Q: A methionine sits next to a proline in one of the target's loops, at the edge of the site. What is the protein?

A: It is a DUF2442 domain-containing protein from Bacteroidales, or possibly one domain of it. All structures and outcomes here are model predictions, untested by experiment.

Q: The target's sequence is: MNNPKISFENGYIHLTTRDKREGKLPIRLYPRLYNASHEQLQDYYFSPMGIHWPKLDEDLSFEGFFLTENHPKNNSALCKLFFEYPELNLRQVAKSAGLNTTLLQQYVDGHKKPSAERLKQIEEYIHRLGKELSEYCLSAIE

The starting design, an 87-residue minibinder, is: EKEKLKEAAMDYLMRYFKEYIEDDGKSPKELAREMKRSPGFRFFILMKAYRFLKREAEKNGVDLSEDELAEIVEEAYGEVIKELMKQ

Folding the sequences together gives this model.
């Protein structure tokens, strides 16, 4: 019986399924994987339906590699935000904005659309962070 | 043993969906309809439930195959969806 295989090359996660379908996902759209060390990325296991990284709290389904309508190329504003600003940690943004981390991940992945109120909540936090960063004075803490 | 694991998976899934309902302001029926329209969301939640259940089986010394665990997760998911549609 052939086992599935994954590899991390050229900014993508590559999958070969047991039935030899090949797919890839851009790793930058999965901040928990993108920010992980090589050693952390190797610490996964397969289930019948996907790949699990327990210590990174990330899971990818095999079928998810082949879903085209939710693929992030022209994805939500939230997906673009985390793509353009890899400095933003999704878990920390969710925590600081008062959001469930899994829910924010679903919004970023395009599996669920946030309401206008939810988008406003996230945007208000991002604007506050930007103001705080612009006013931060490193010389004052020496 | 299987039935206890299925109940644990159902409790996990129900708690997970309650967080979405509360955070998103949606009714249980609205959430269930979104899940039918979004296979990516369904796959995502099944992955989380599988990892939870595998950990529970290991903690309790239950020796089930990967396929048996996946079946329990799928059954638990289906029953939770039915419960959400009643509300």
């Amino acid at each position: 019986m052939n086992n599935p295989k994954i590899s991390f090359e050229n900014g993508y996660i590559h999958l070969t399924t047991r039935d030899k379908r090949e797919g890839k996902l851009p790793i930058r759209l999965y901040p928990r994987l993108y920010n992980a060390s090589h050693e952390q990325l190797q610490d996964y296991y397969f289930s019948p339906m996907g790949i699990h990284w327990p210590k990174l709290d990330e899971d990818l389904s095999f079928e998810g590699f082949f879903l085209t309508e939710n693929h992030p190329k022209n994805n939500s504003a939230l997906c673009k935000l985390f793509f353009e600003y890899p400095e933003l940690n999704l878990r920390q943004v969710a925590k600081s904005a008062g959001l469930n981390t899994t829910l924010l991940q679903q919004y970023v992945d395009g599996h669920k659309k946030p309401s206008a109120e939810r988008l406003k909540q996230i945007e208000e936090y991002i604007h506050r962070l930007g103001k705080e960063l612009s006013e931060y004075c490193l010389s004052a803490i020496e | 043993e299987k039935e206890k694991l299925k109940e644990a998976a159902m409790d996990y899934l129900m708690r997970y969906f309650k967080e979405y309902i509360e955070d998103d302001g949606k009714s249980p029926k609205e959430l269930a309809r979104e899940m039918k329209r979004s296979p990516g969301f369904r796959f995502f939640i099944l992955m989380k439930a599988y990892r939870f259940l595998k950990r529970e089986a290991e903690k309790n010394g239950v020796d089930l195959s990967e396929d048996e665990l996946a079946e329990i997760v799928e059954e638990a998911y289906g029953e939770v969806i039915k419960e959400l549609m009643k509300q």

How do they meet?

A: Binder helix 3 lies across the target's Pro48–Met49 loop and neighboring strands, including Asp57 and Asp59. Helix 4 also touches target Pro48, while helix 1 meets a second patch around target Asn100, Thr102 and Leu103. Each variant mutates the reference, the best binder so far.

Q: With L46K and Y50F, is predicted binding stronger or weaker?

A: Much weaker, with no reliable pose. In helix 3, Leu46 only grazes target Met49, but Tyr50 rests against target Ser47, Pro48, Met49 and His52. Losing its hydroxyl may matter, as may putting a charge near the greasy methionine.

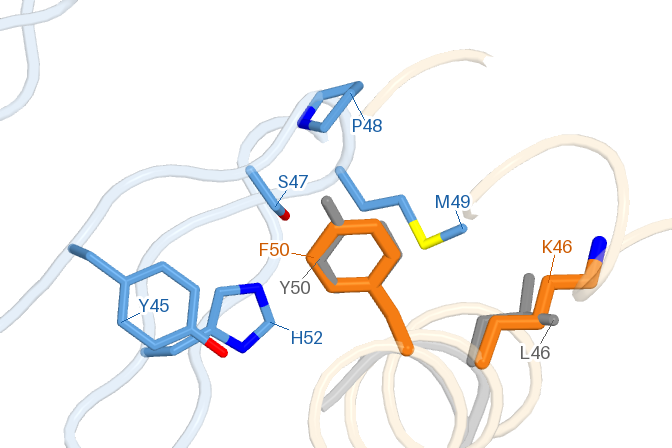
Y50F and L46K near target Pro48, Met49 and His52, with old side chains gray, new ones orange and target residues blue. Here and below, any dashes link polar atoms that lie close in one sampled model; a bond that most other predictions lack is treated as absent in the text.

Q: Is the variant with Y16N, F41Q, K48Y and Y50L predicted to bind more strongly than the reference?

A: No, far more weakly, and its placement is uncertain. Binder Tyr16 and Phe41 ordinarily touch target Thr102 and Gln106, and Lys48 forms salt bridges with target Asp57 and Asp59. That charge and the Tyr50 ring disappear too, so no single mutation can be blamed.

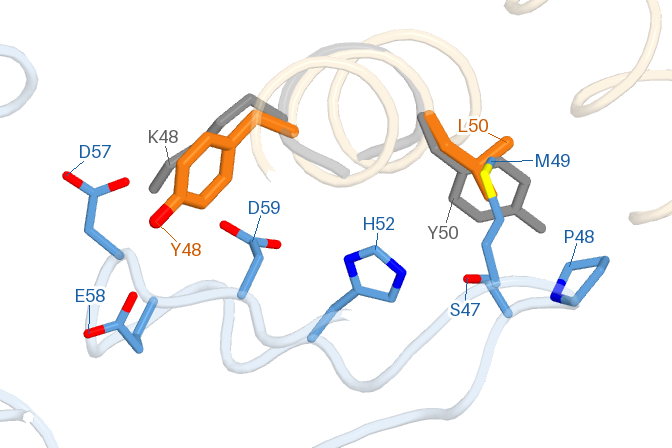
K48Y and Y50L, laid onto the earlier pose, near target Met49, His52, Asp57 and Asp59.

Q: Is predicted binding preserved, improved or reduced following F44S and K86A?

A: Improved, and this becomes the reference. Phe44 in helix 3 lies against target Thr102 and Gln106, whereas serine makes no lasting contact; neither does position 86, before or after. Binder Ala70 gains target Met49, but Tyr16, Glu19 and Tyr20 lose contacts on the second patch. Perhaps the bulky ring fits that polar spot poorly, though the contacts don't explain the gain.

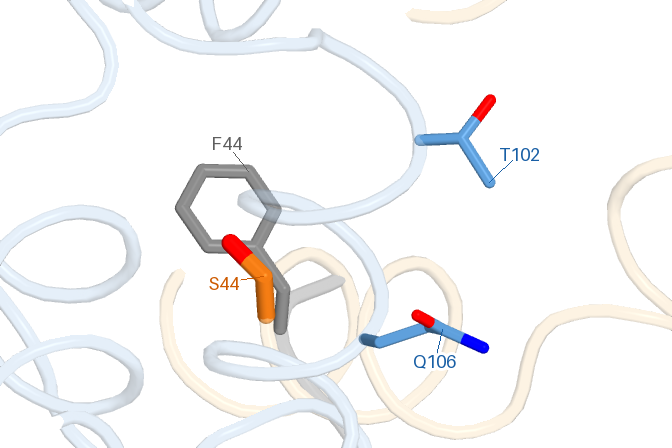
F44S beside target Thr102 and Gln106.

Q: Which word suits the modelled binding after R51K and E66T, stronger or weaker?

A: Weaker by far, without a dependable pose. Binder Arg51 leans on target Pro54 and pairs with Asp57 and Asp59. Lysine keeps the charge but lacks the broad guanidinium group, which may be needed to span both acids. Changing helix 4's Glu66, which touches target Pro48, could also contribute.

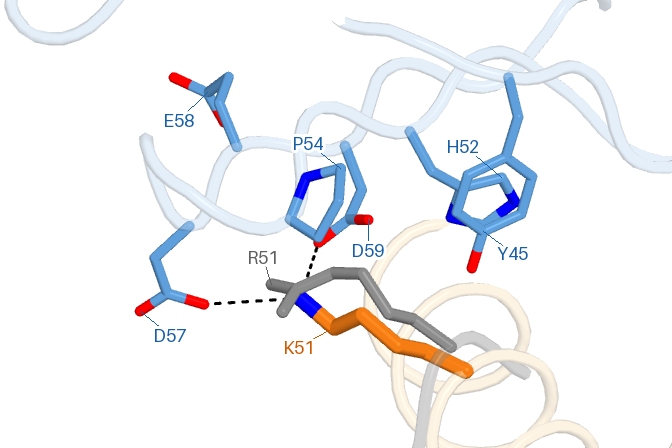
R51K near target Pro54, Asp57 and Asp59.

Q: Are K54M and E74Q expected to make a stronger binder?

A: No, a weaker one. Binder Lys54 lies against target Tyr45, which methionine hardly reaches. Binder Gln74 and Ala70 gain contact with target Met49 and Pro48 respectively, apparently without compensating. A long, positive side chain may suit the tyrosine ring better.

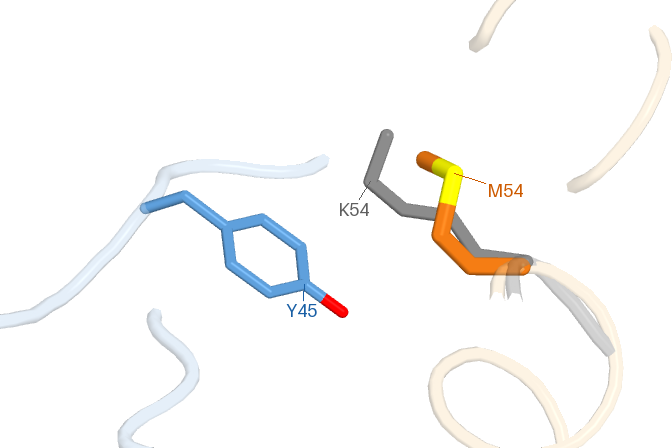
K54M beside target Tyr45.

Q: Do K48G and R51T preserve, improve or reduce computed binding?

A: They reduce it sharply, leaving no convincing pose. Both binder charges that pair with target Asp57 and Asp59 are gone, probably leaving those acids unpartnered. Glycine may also loosen helix 3.

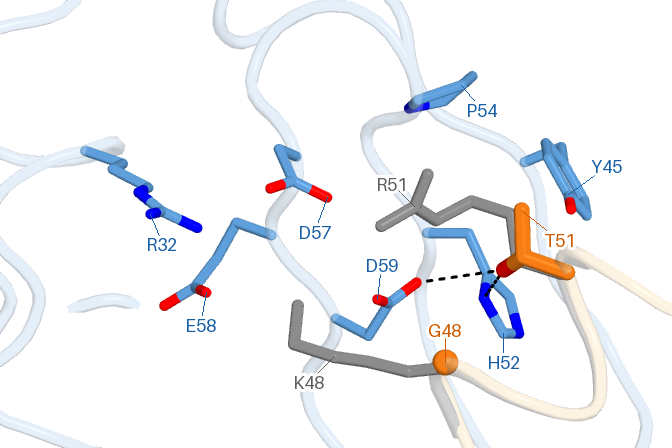
K48G and R51T near target Pro54, Asp57 and Asp59.

Q: For K48S with K54I, does the prediction say stronger or weaker?

A: Much weaker; the model cannot place it reliably. Serine is too short and uncharged to replace binder Lys48's salt bridges and its hydrogen bond to the target Asp57 backbone. Arg51 remains, but the lysine facing target Tyr45 is also gone, so the cause may be shared.

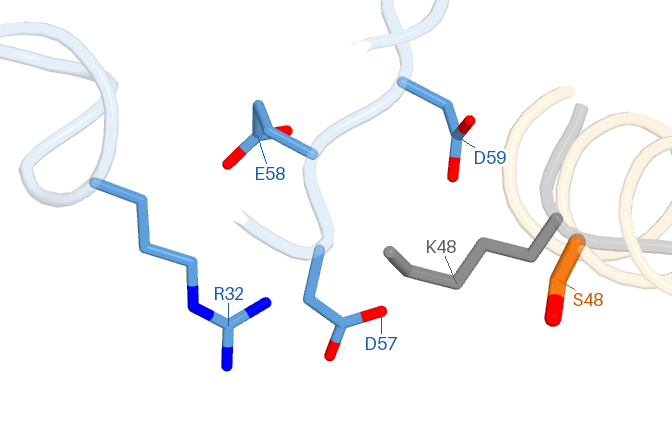
K48S near target Arg32, Asp57 and Asp59.

Q: Does the F43L and D67N variant beat the reference in predicted binding?

A: No, it is about equal and is not kept. In helix 3, leucine retains Phe43's contacts with target Ser61 and Glu63 but misses Leu67. Binder position 67 skims target Pro48 either way. Helix 1 regains contacts on the second patch, while binder Ala70 loses target Met49. An aromatic ring seems dispensable at 43.

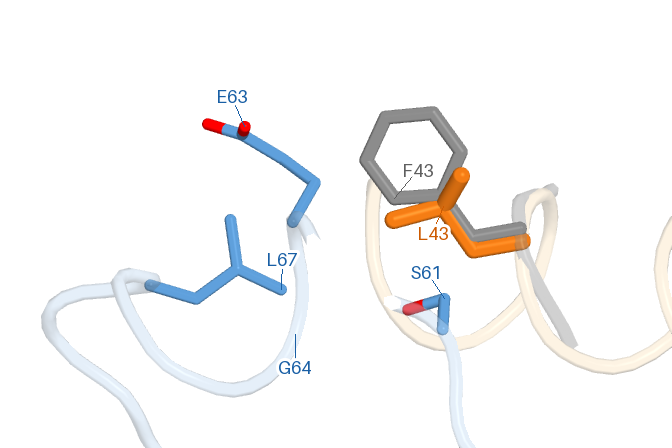
F43L, with the old binder laid onto the new pose, near target Ser61, Glu63 and Leu67.

Q: After E66D and A70G, is modelled binding preserved, improved or reduced?

A: Greatly reduced. Binder Asp66 still touches target Pro48, but Gly70 scarcely meets target Met49, where alanine's methyl group rests. Both mutations trim side chains and favor helices less, so helix 4 may support this loop less well.

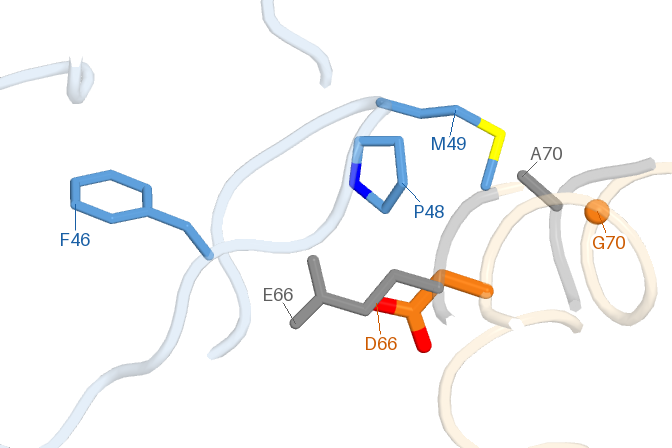
E66D and A70G near target Pro48 and Met49.

Q: Stronger or weaker, in the prediction, with L46R and D67E?

A: Weaker. Binder Arg46 brushes target Met49, where leucine has no steady contact, and Glu67 lies closer against target Pro48 than aspartate does. Added contact doesn't explain a loss, but charged groups may be unwelcome so near these nonpolar residues.

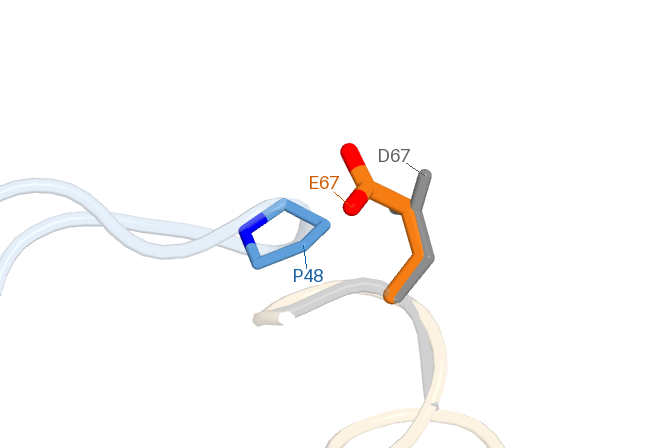
D67E beside target Pro48.

Q: Is the K54E and E74D variant a stronger binder in the model?

A: No, a far weaker one. Binder Glu54 touches target Tyr45 and even hydrogen-bonds to it, but Asp74 loses a faint contact with target Met49, and binder Tyr50 loses target Pro48. Reversing the charge on a face that meets target acids may cost more than the new bond provides.

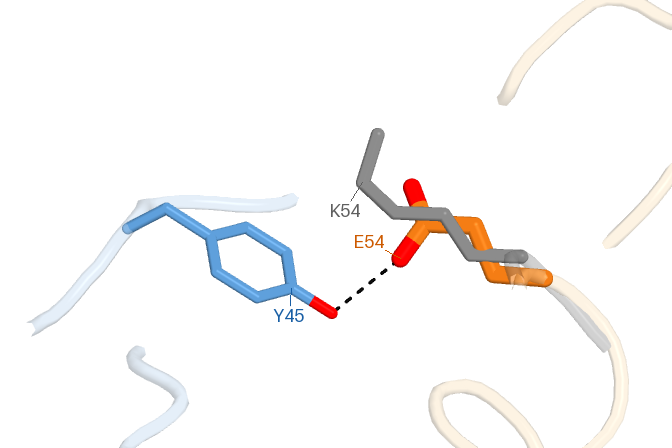
K54E beside target Tyr45.

Q: Is binding expected to be preserved, improved or reduced by F43I and K48S?

A: Reduced, and heavily. Binder Ile43 keeps only target Glu63, and Ser48 just grazes target Asp59, with no salt bridges. Binder Met47 gains target Gly50, but Pro39 and Ala70 lose contacts. Since leucine is tolerated at 43, the missing lysine is the likelier cause, although isoleucine's different shape could matter.

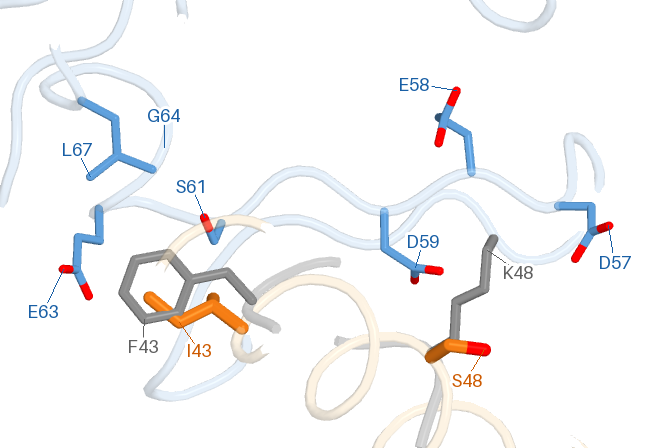
F43I and K48S near target Asp57, Asp59, Ser61 and Glu63.

Q: Do D23Q and F41L make computed binding stronger or weaker?

A: Stronger, and both carry into the new reference. Position 23 in helix 1 has no stable target contact before or after. In helix 3, Phe41 has none either, and leucine only grazes target Glu69. The contacts leave this gain unexplained.

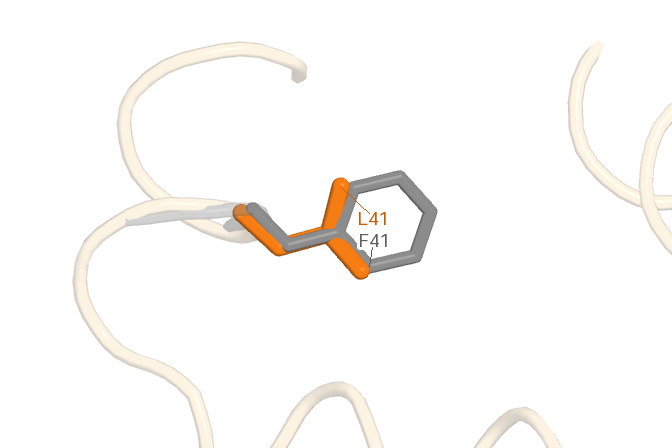
F41L, with no target residue close enough to be drawn.

Q: Should F43Y, Y50H, R51K and A70R give stronger predicted binding than the reference?

A: No, much weaker, with no trustworthy pose. Binder Tyr50 and Arg51 are again replaced, by side chains that may not reproduce their fit around target His52 and the aspartates. A hydroxyl at 43 near target Leu67, or a large arginine at 70 against target Met49, could also interfere.

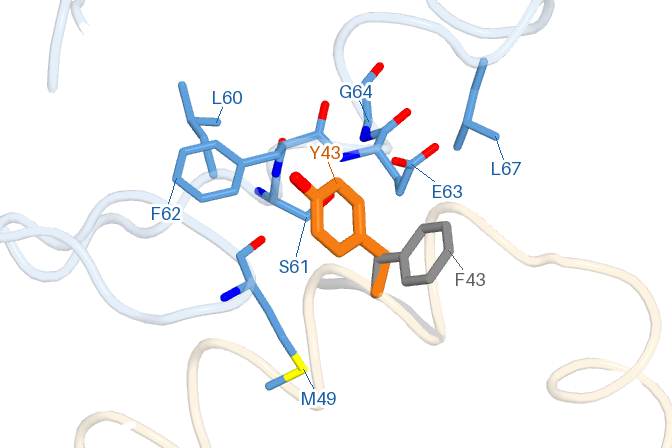
F43Y, laid onto the earlier pose, near target Ser61, Glu63 and Leu67.

Q: With M47N, Y50Q, K54V and E66A, is predicted binding preserved, improved or reduced?

A: Severely reduced, and the pose is unresolved. Binder Met47 normally nestles among target Met49, His52, Asp59, Leu60 and Ser61. Putting polar amides there and at Tyr50 probably weakens the central packing, while the residues facing target Tyr45 and Pro48 shrink as well.

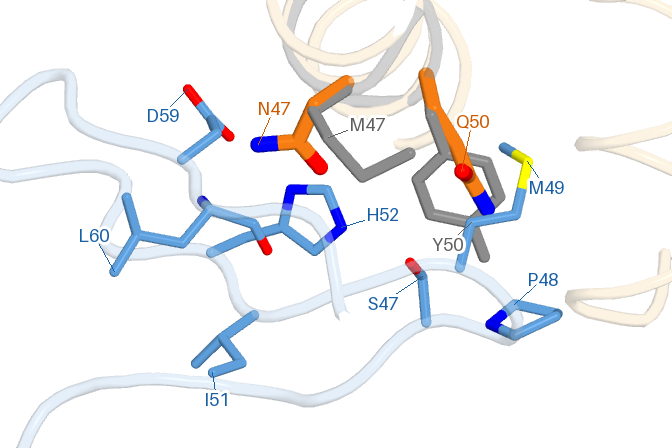
M47N and Y50Q, laid onto the earlier pose, near target Pro48, Met49 and His52.

Q: Pick the word for modelled binding with A8I, Y16E, Y20W and P39K: stronger or weaker?

A: Stronger, so this becomes the reference. Beforehand, neither helix 1 tyrosine holds a steady contact. Now Glu16 and Trp20 both hydrogen-bond to target Asn100 and Thr102, and the tryptophan also spreads over target Leu103, Gln106 and Lys112. Binder Glu19 and Gln23 gain target Asn100 and Leu99, though Ala70 loses target Met49.

Binder Ile8 makes no lasting contact, and Lys39 touches target Leu67 as proline does. A broad ring with a hydrogen-bond donor plausibly suits the partly polar second patch, but no mutation is tested alone.

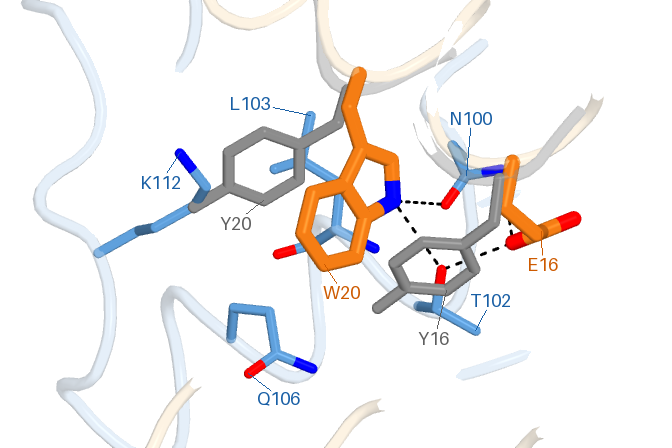
Y16E and Y20W, with the old binder laid onto the new pose, near target Asn100, Thr102 and Leu103.

Q: Is the M47A and K54R variant predicted to be stronger than that reference?

A: No, roughly equivalent, so the reference stays. Of Met47's broad contacts, alanine keeps only target Ser61, while binder Arg54 still lies on target Tyr45. Binder Leu46 and Val73 gain target Met49, and Arg51 gains His52, perhaps offsetting the gap and lost contacts at binder Asp24, Phe43 and Lys48. Methionine is apparently not essential, at least alongside Arg54.

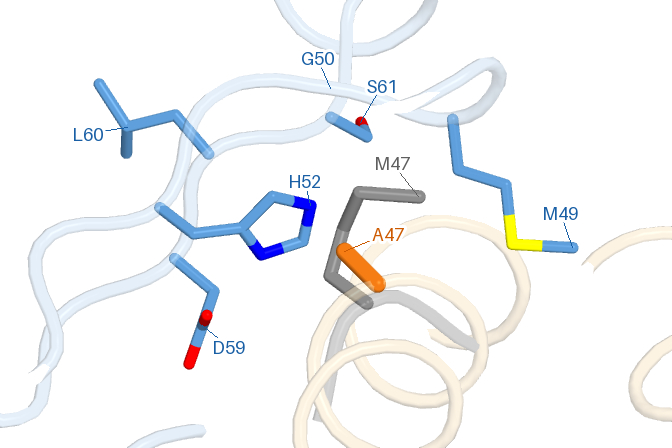
M47A near target Met49, His52, Leu60 and Ser61.

Q: Do E16A, D24E, F43E and D67Q preserve, improve or reduce expected binding?

A: They reduce it. Binder Ala16 cannot make glutamate's hydrogen bonds, and Glu19 and Trp20 lose theirs to target Asn100. Glu24 gives up aspartate's packing on target Leu103, hydrogen bond to Tyr107 and salt bridge with Lys112. Binder Glu43 keeps only target Ser61 and may be repelled by Glu63, while Gln67 still skims target Pro48. Helix 1's polar network seems to matter, though position 43 may share the blame.

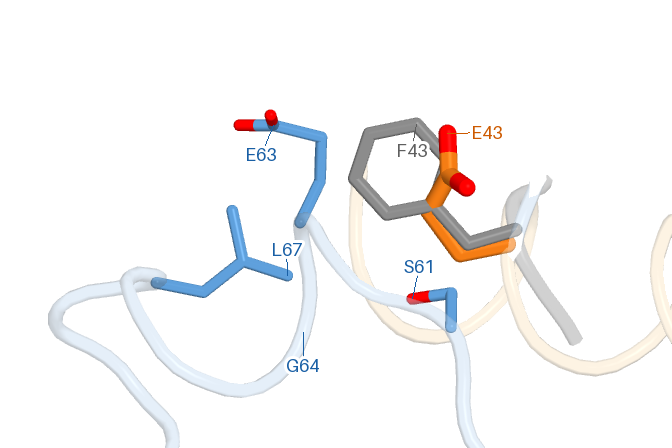
F43E near target Ser61, Glu63 and Leu67.

Q: Which design is best overall?

A: The one carrying A8I, Y16E, Y20W, D23Q, P39K, F41L, F44S and K86A, predicted to bind far better than the start, with a confidently modelled interface. In it, binder Ser44 hydrogen-bonds to target Gln106, and Leu41 rests on target Gln106, His111 and Lys112.

Its sequence is: EKEKLKEIAMDYLMREFKEWIEQDGKSPKELAREMKRSKGLRFSILMKAYRFLKREAEKNGVDLSEDELAEIVEEAYGEVIKELMAQ

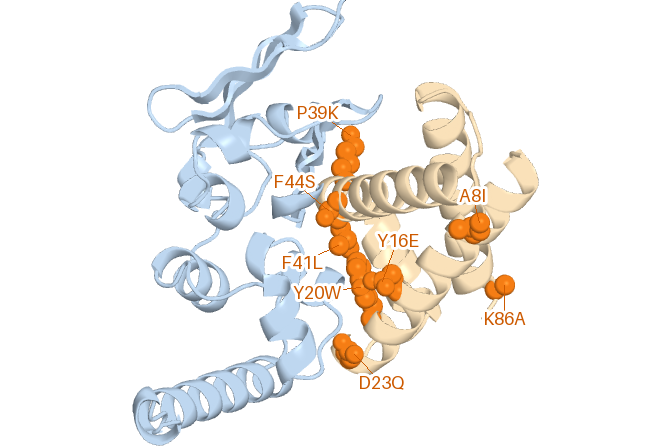
The final complex, with the target pale blue, the binder pale orange and side chains that differ from the start as orange spheres.

Q: What does this target want from a binder?

A: On helix 3, the predictions favor Lys48 and Arg51 against the target's aspartates, Tyr50 against its Pro48–Met49 loop, and a long positive residue at 54 on target Tyr45. Position 43 accepts phenylalanine or leucine, and 47 methionine or, alongside Arg54, alanine. Small, polar Ser44 and aliphatic Leu41 accompany gains.

On helix 1, they favor Trp20 surrounded by the hydrogen-bonding Glu16, Glu19, Gln23 and Asp24. On helix 4, they favor keeping Glu66 and Ala70 beside the target loop.

They disfavor removing helix 3's positive charges, replacing Tyr50, adding charge at 46 and trimming helix 4's contacts. Because every variant combines mutations, each preference for an individual residue remains an inference.